Client: What is the target, and where is its site?

Consultant: It is an anti-sigma factor antagonist from an Omnitrophica bacterium, possibly one domain of the protein. The site is mostly helical, with nonpolar side chains bordered by arginines.

Client: Here is the target: MWKKFELDTTSIKAGETPIQKVRISGYLDSSTFPQLQEHLNNLMKQGNLHYLLDLEDLDYISSAGLGVLMGILREVREKDGDLKIVNMSEKIERVFYLLGFSRLMKVYASEEEALESFQNPEKSEEEQPEDRF

And here is the starting design, a 92-residue minibinder: SEMEKFYRDLNGLSEDELFDFYFLILYVLAQAEEKAAGKVGSQAVRELKARAANFVKNAPPKSKEQLKRAAKHIFKTFLSEEDYQAFLKLVN

Backbone model:
């Protein structure tokens, strides 16, 4: 079964923290990711710092698509924001696991957990000194 | 296990080193995927190559060794020994 590529954005809040929820449907590959890149770039230009990617309807992501997500993640974090992921399919979750992407990308089992993480952004404020190296 | 060792190698990298590692890995994987599909030189692959070039030029030797170990696992899982040898040329 295939879905056409679509982006659906909703402005939501976690407490007082504004979040841009972007639902990505279909395929994220070299032919479609430019639309995602442009969309997120525009949201960042508007001053948005926090993003939630909803991948429930994402059937496929290529290595190029993952690379674009990594570039966006790094850029958002350089601006002291973050980008988090929910609702990955089992297939995509296995790819993330095999590549070790959880070391960089924050993935949550539910939107509720992700929103909670934005409200309590740093349970990591007790980080050990070596964690900063 | 193999996955535990792989994650241990990743844990030895800083966040900046992890980003650079993944730009390089994803560049190699994306290039292989496009070649298999009969495509060449997409904008995404060109951008990944550019991001990866900074790491290759600037990474310290210790970080490169950790990367080579982690990358070997990924190439065994997703690609081939030939692709791993091509990756090694990019890092060295």
């Amino acid at each position: 079964m295939w879905k056409k590529f679509e982006l659906d954005t909703t402005s939501i809040k976690a407490g007082e923290t504004p979040i841009q929820k972007v639902r990505i449907s279909g395929y994220l590959d070299s032919s479609t990711f430019p639309q995602l890149q442009e969309h997120l770039n525009n949201l960042m230009k508007q001053g948005n710092l926090h993003y939630l990617l909803d991948l429930e309807d994402l059937d496929y992501i290529s290595s190029a698509g993952l690379g674009v997500l990594m570039g966006i993640l790094r850029e958002v974090r350089e601006k002291d924001g973050d980008l988090k992921i929910v609702n990955m399919s089992e297939k995509i979750e296995r790819v993330f696991y095999l590549l070790g992407f959880s070391r960089l990308m924050k993935v949550y089992a539910s939107e509720e957990e992700a929103l909670e993480s934005f409200q309590n952004p740093e349970k990591s404020e007790e980080e050990q000194p070596e964690d900063r190296f | 296990s193999e996955m535990e060792k792989f994650y241990r190698d990743l844990n030895g990298l800083s966040e900046d080193e992890l980003f650079d590692f993944y730009f390089l890995i994803l560049y190699v994987l994306a290039q292989a995927e496009e070649k298999a599909a009969g495509k060449v030189g997409s904008q995404a692959v060109r951008e990944l190559k550019a991001r990866a070039a900074n790491f290759v030029k600037n990474a310290p030797p210790k970080s490169k060794e950790q990367l080579k170990r982690a990358a070997k696992h990924i190439f065994k899982t997703f690609l081939s020994e030939e692709d791993y040898q091509a990756f090694l040329k990019l890092v060295n």

Consultant: That is our first template, the best design so far, against which a variant is compared. All structures here are computed rather than measured, as is every judgment of whether binding rises, falls or holds.

Client: How do D16Q, F19D and I74L together change binding?

Consultant: They are predicted to erode it severely. In the template's helix 2, Asp16 forms a salt bridge with target Arg74, and Phe19 rests against target Met70, Leu73, Arg74 and Leu104. Binder Ile74, in helix 4, meets target Leu99. The variant has no reliable modelled placement. A charge in that greasy patch is plausibly costly, but the substitutions cannot be separated.

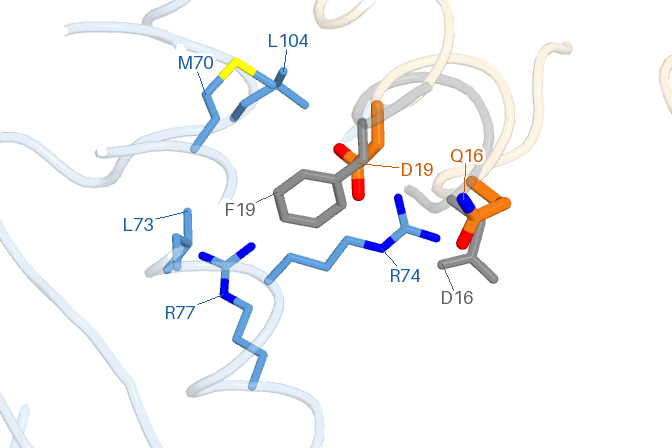
F19D and D16Q near target Met70, Leu73, Arg74, Arg77 and Leu104, with old side chains gray, new ones orange and target residues blue. Here and below, any dashes link polar atoms that lie close in one sampled model; only those that persist from model to model count as bonds in the text.

Client: What do D16N, A52L and P60K do?

Consultant: They enhance predicted binding, and this variant becomes the template. Neutral Asn16 gives up the salt bridge and only grazes target Arg74. Positions 52, in helix 3, and 60, in a loop, have no lasting target contact before or after, and some contacts elsewhere disappear. The contacts do not explain the gain.

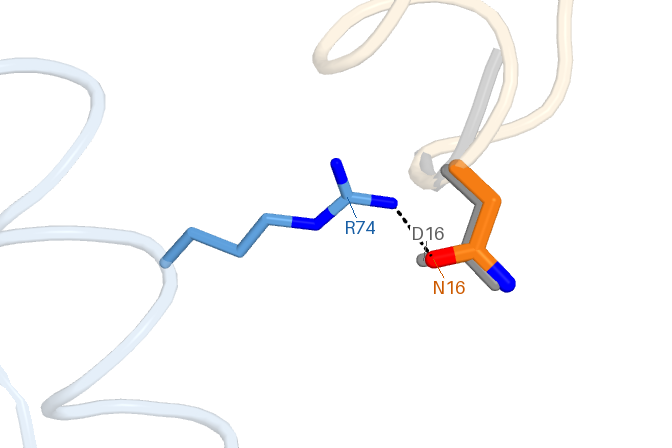
D16N beside target Arg74.

Client: How does F19S alter the interaction?

Consultant: The modelled interaction is diminished. Serine hydrogen-bonds to target Arg74 but loses the ring's packing against Met70, Leu73, Arg74 and Leu104. A small polar group apparently cannot replace that nonpolar coverage, so Phe19 stays.

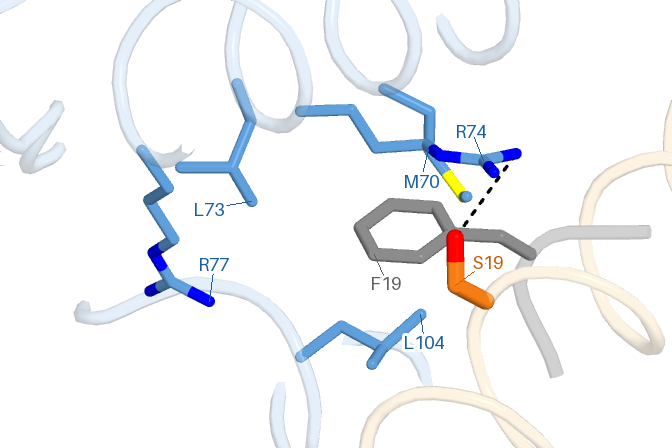
F19S with target Met70, Leu73, Arg74, Arg77 and Leu104.

Client: Is the F23L variant predicted to bind more strongly?

Consultant: No, it appears comparable, and the template stands. Phe23, in helix 2, lies against target Met70, Gly71 and Arg74, while leucine keeps only Met70. The ring's extra reach seems dispensable.

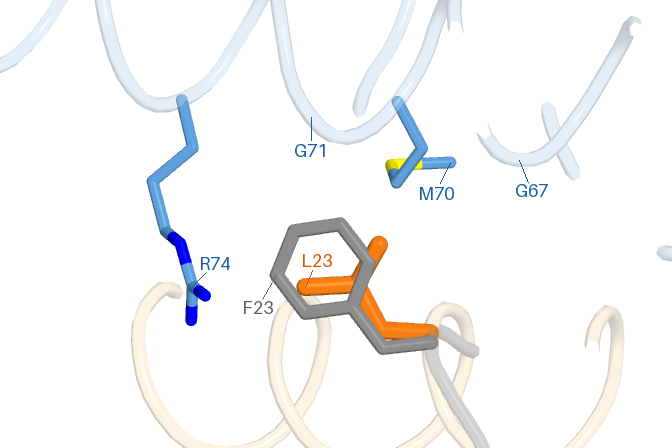
F23L with target Gly67, Met70, Gly71 and Arg74.

Client: How does Y22F change binding?

Consultant: It leaves predicted binding about as is, so it is not adopted. Tyr22, in helix 2, nestles among target Met70, Leu99, Phe101 and Leu104, and hydrogen-bonds to the backbone of Leu99 and Gly100. Phenylalanine loses those bonds but keeps most of the packing, suggesting that the ring matters more than its hydroxyl.

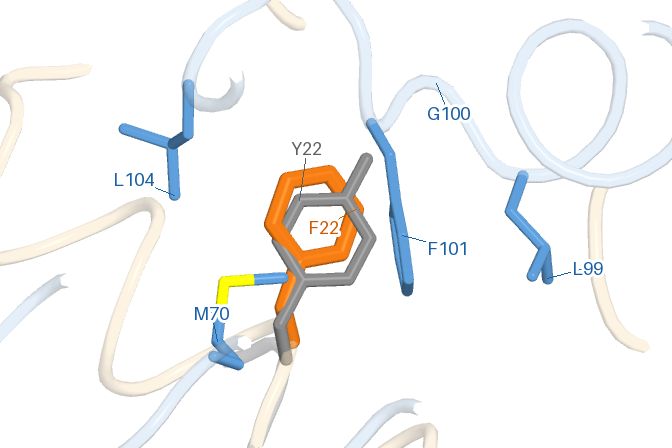
Y22F with target Met70, Leu99, Gly100, Phe101 and Leu104.

Client: What does D20Q do?

Consultant: It impairs computed binding. Asp20, in helix 2, forms a salt bridge with target Arg74, whereas glutamine makes no stable contact. With position 16 already neutral, this charge may be hard to spare. Asp20 stays.

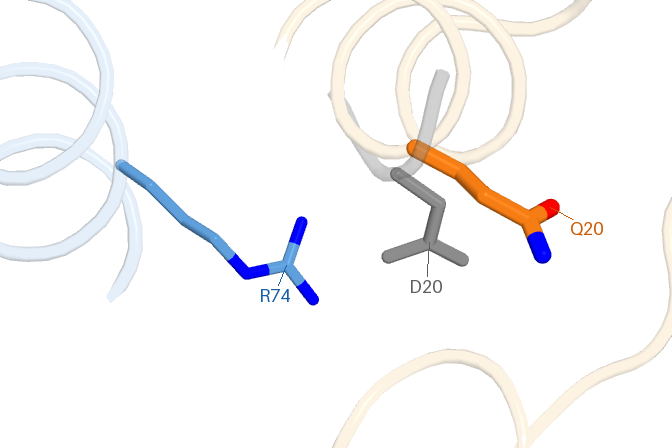
D20Q beside target Arg74.

Client: How does Y27K alter the interaction?

Consultant: The predicted interaction is enhanced, giving a new template. Neither tyrosine nor lysine at this helix 2 position holds a steady target contact. Elsewhere, binder Glu33 regains packing against target Ser63, while binder Phe23 loses its contacts. The effect may be indirect, and its cause is unclear.

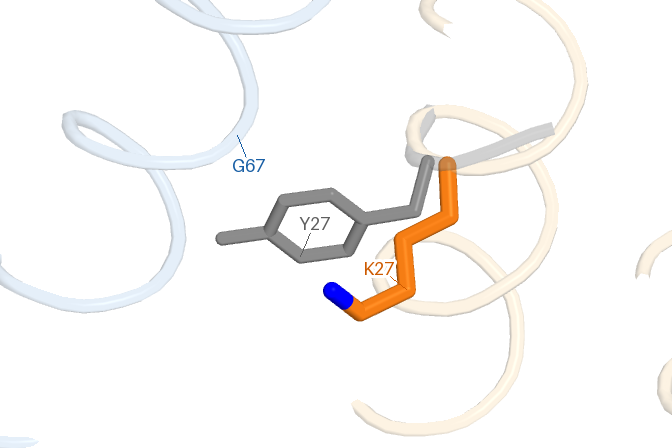
Y27K near target Gly67.

Client: Is the variant with E15Q, D20F and E33D predicted to bind more strongly?

Consultant: No, it appears to bind more weakly and is set aside. Along helix 2, Glu15 and Asp20 form salt bridges with target Arg77 and Arg74, and Glu33 hydrogen-bonds to target Ser63. Each replacement merely brushes its partner. Two charges are gone and aspartate has less reach than glutamate, so any of them could contribute.

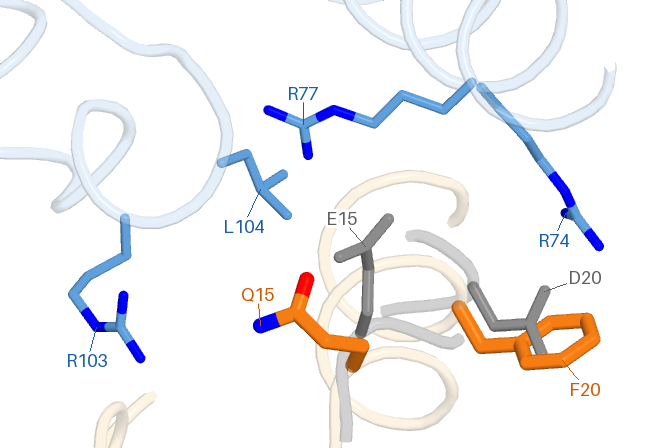
E15Q and D20F with target Arg74, Arg77, Arg103 and Leu104.

Client: How does I74L alone change binding?

Consultant: It erodes predicted binding, so isoleucine stays. Binder Ile74 hardly reaches target Leu99 in this template, and leucine packs against it, while binder Leu18 loses target Arg103. The different branching might disturb the binder's own packing; an added contact is no guarantee of improvement.

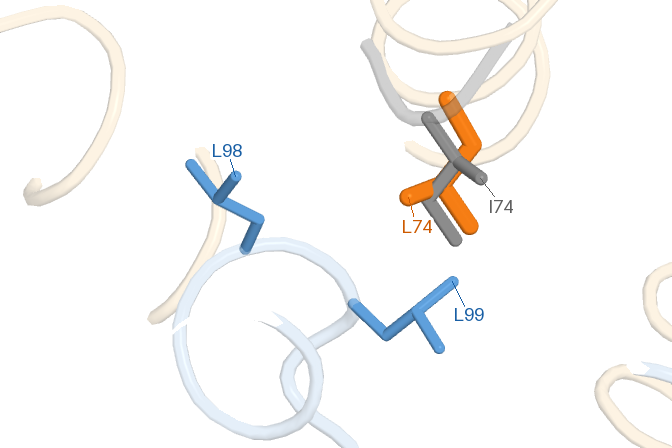
Binder I74L with target Leu98 and Leu99.

Client: What do M3P, L18G and Y22V do?

Consultant: They sharply impair modelled binding and are dropped. Met3, in helix 1, loses target Tyr97 and Leu98 on becoming proline. Leu18, in helix 2, lies against target Arg103 and Leu104, but glycine scarcely meets Leu104. Val22 keeps only target Met70 and Leu104. Lost packing is a likely cause, and proline and glycine also tend to destabilize helices.

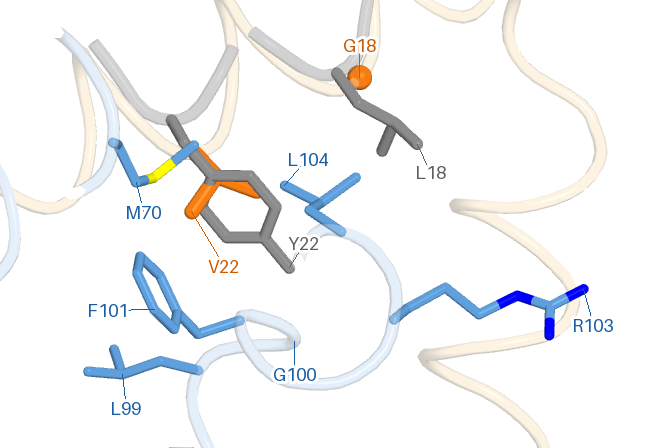
Y22V and L18G with target Met70, Leu99, Gly100, Phe101, Arg103 and Leu104.

Client: How do F6Y, Y22W and F78Y alter the interaction?

Consultant: The predicted interaction is greatly diminished, and the template stands. Phe6, in helix 1, covers target Leu99 and Gly100, but tyrosine only skims Leu98. Phe78, in helix 4, loses target Leu98 and Leu99 as tyrosine. Trp22 reaches target Arg103 but leaves Met70. Added hydroxyls and bulk may fit this nonpolar surface poorly.

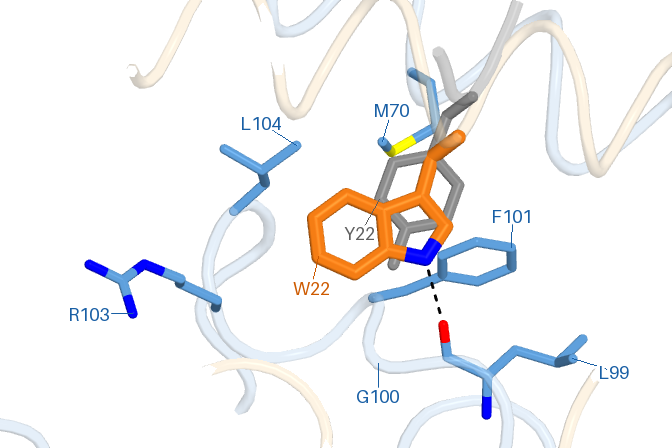
Y22W with target Met70, Leu99, Gly100, Phe101, Arg103 and Leu104.

Client: Is the variant with F6K, D20L and L29I predicted to bind more strongly?

Consultant: No, it appears far weaker and is discarded. Lys6 abandons target Leu99 and Gly100, and Leu20 cannot form a salt bridge with target Arg74. Ile29, in helix 2, packs against target Ser63, which leucine only grazed. The binder shifts and helix 1 loses target Tyr97, though no single substitution can be blamed.

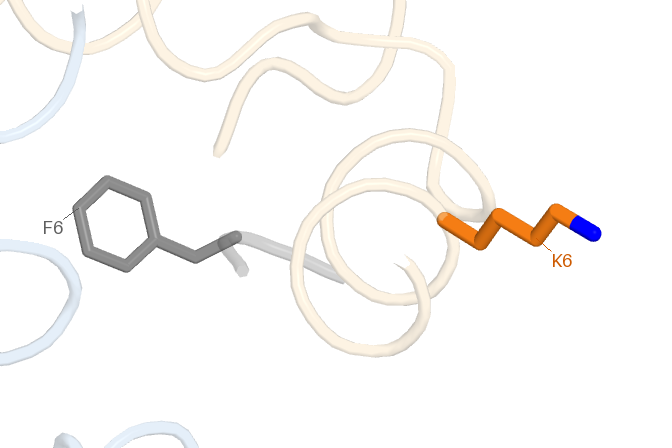
F6K, with the old binder laid onto the new pose and no target residue close enough to draw.

Client: How do E15I, Y22F and E33V change binding?

Consultant: They erode predicted binding heavily and are not kept. Ile15 forfeits the salt bridge to target Arg77, and Val33 the hydrogen bonds to target Ser63. Phe22 again keeps most of its packing. Since Y22F alone made little difference on an earlier template, suspicion falls on the lost glutamates.

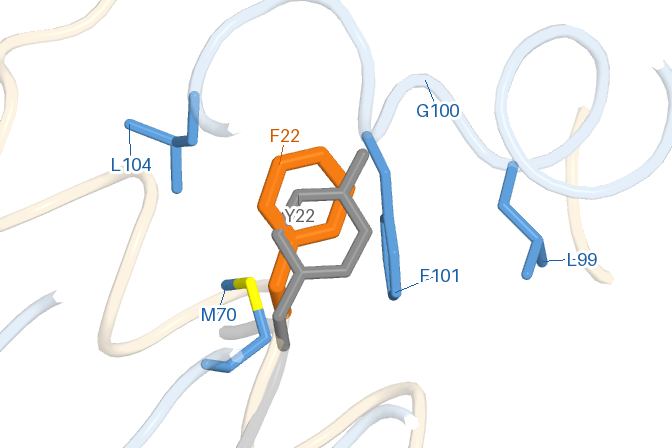
Y22F with target Met70, Leu99, Gly100, Phe101 and Leu104.

Client: What does Y7R do?

Consultant: It leaves computed binding essentially unchanged, and the template too. Tyr7, in helix 1, packs against target Tyr97 and Gly100 and hydrogen-bonds to the Tyr97 backbone. Arginine only brushes Tyr97, so those contacts seem to contribute little.

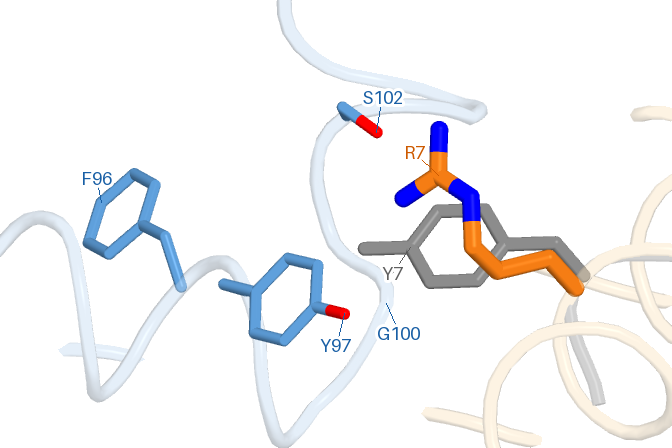
Y7R with target Phe96, Tyr97, Gly100 and Ser102.

Client: How do L10M, E15S and L18I alter the interaction?

Consultant: The modelled interaction is much diminished, so none is retained. Position 10, in helix 1, loses target Gly100, Ser15 loses target Arg77, and Ile18 keeps target Leu104 but not Arg103. Every variant replacing Glu15 has fared worse, although always with other substitutions present.

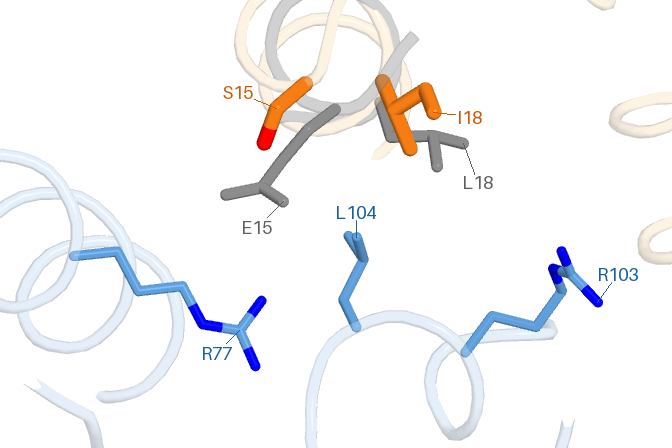
L18I and E15S with target Arg77, Arg103 and Leu104.

Client: Is the L13Y variant predicted to bind more strongly?

Consultant: No, it appears to bind much more weakly. Leu13, in the loop after helix 1, hydrogen-bonds through its backbone to target Arg103. With tyrosine that bond disappears, the binder shifts, and binder Met3 and Phe6 lose contacts. Tyrosine has the same backbone atoms, so its bulk may be reshaping the loop.

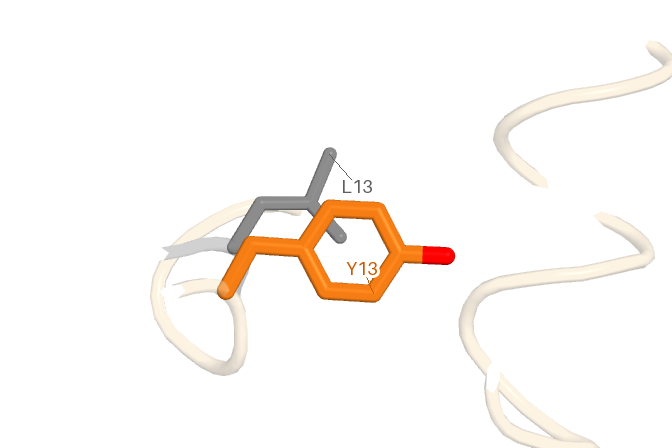
L13Y, with no target residue close enough to draw.

Client: Which design is best overall?

Consultant: The template carrying D16N, Y27K, A52L and P60K, which is predicted to bind far better than the start. Its interface is confidently modelled, with Asn16 now hydrogen-bonded to target Arg74.

Its sequence is: SEMEKFYRDLNGLSENELFDFYFLILKVLAQAEEKAAGKVGSQAVRELKARLANFVKNAKPKSKEQLKRAAKHIFKTFLSEEDYQAFLKLVN

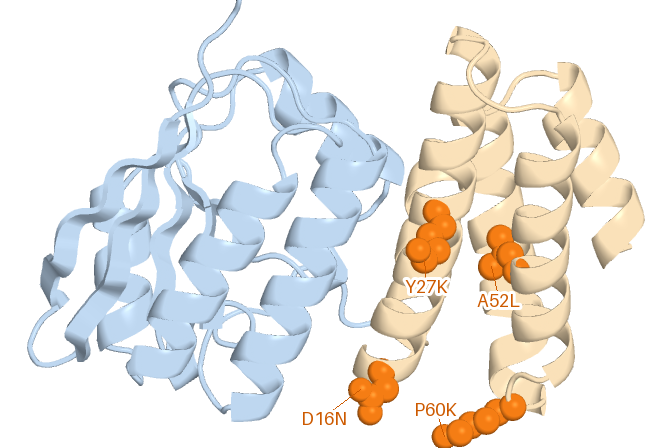
The final complex, with the target pale blue, the binder pale orange and side chains that differ from the start as orange spheres.

Client: What does this target want from a binder?

Consultant: The predictions favor a nonpolar center, with binder Phe19 and a tyrosine or phenylalanine at 22 covering target Met70 and Leu104. Around it they favor acidic Asp20 facing target Arg74, and Leu13 in the loop by target Arg103. Evidence from combined substitutions also supports binder Phe6, Leu18 and Phe78 for packing, Glu15 for target Arg77, and Glu33 for target Ser63.

Binder positions 7 and 23 tolerate the substitutions tried. Lys27 is favored, as are Asn16, Leu52 and Lys60 as a group, for reasons the contacts leave open. The predictions argue against a small polar residue at binder position 19, a neutral one at 20, tyrosine at 13 and leucine at 74.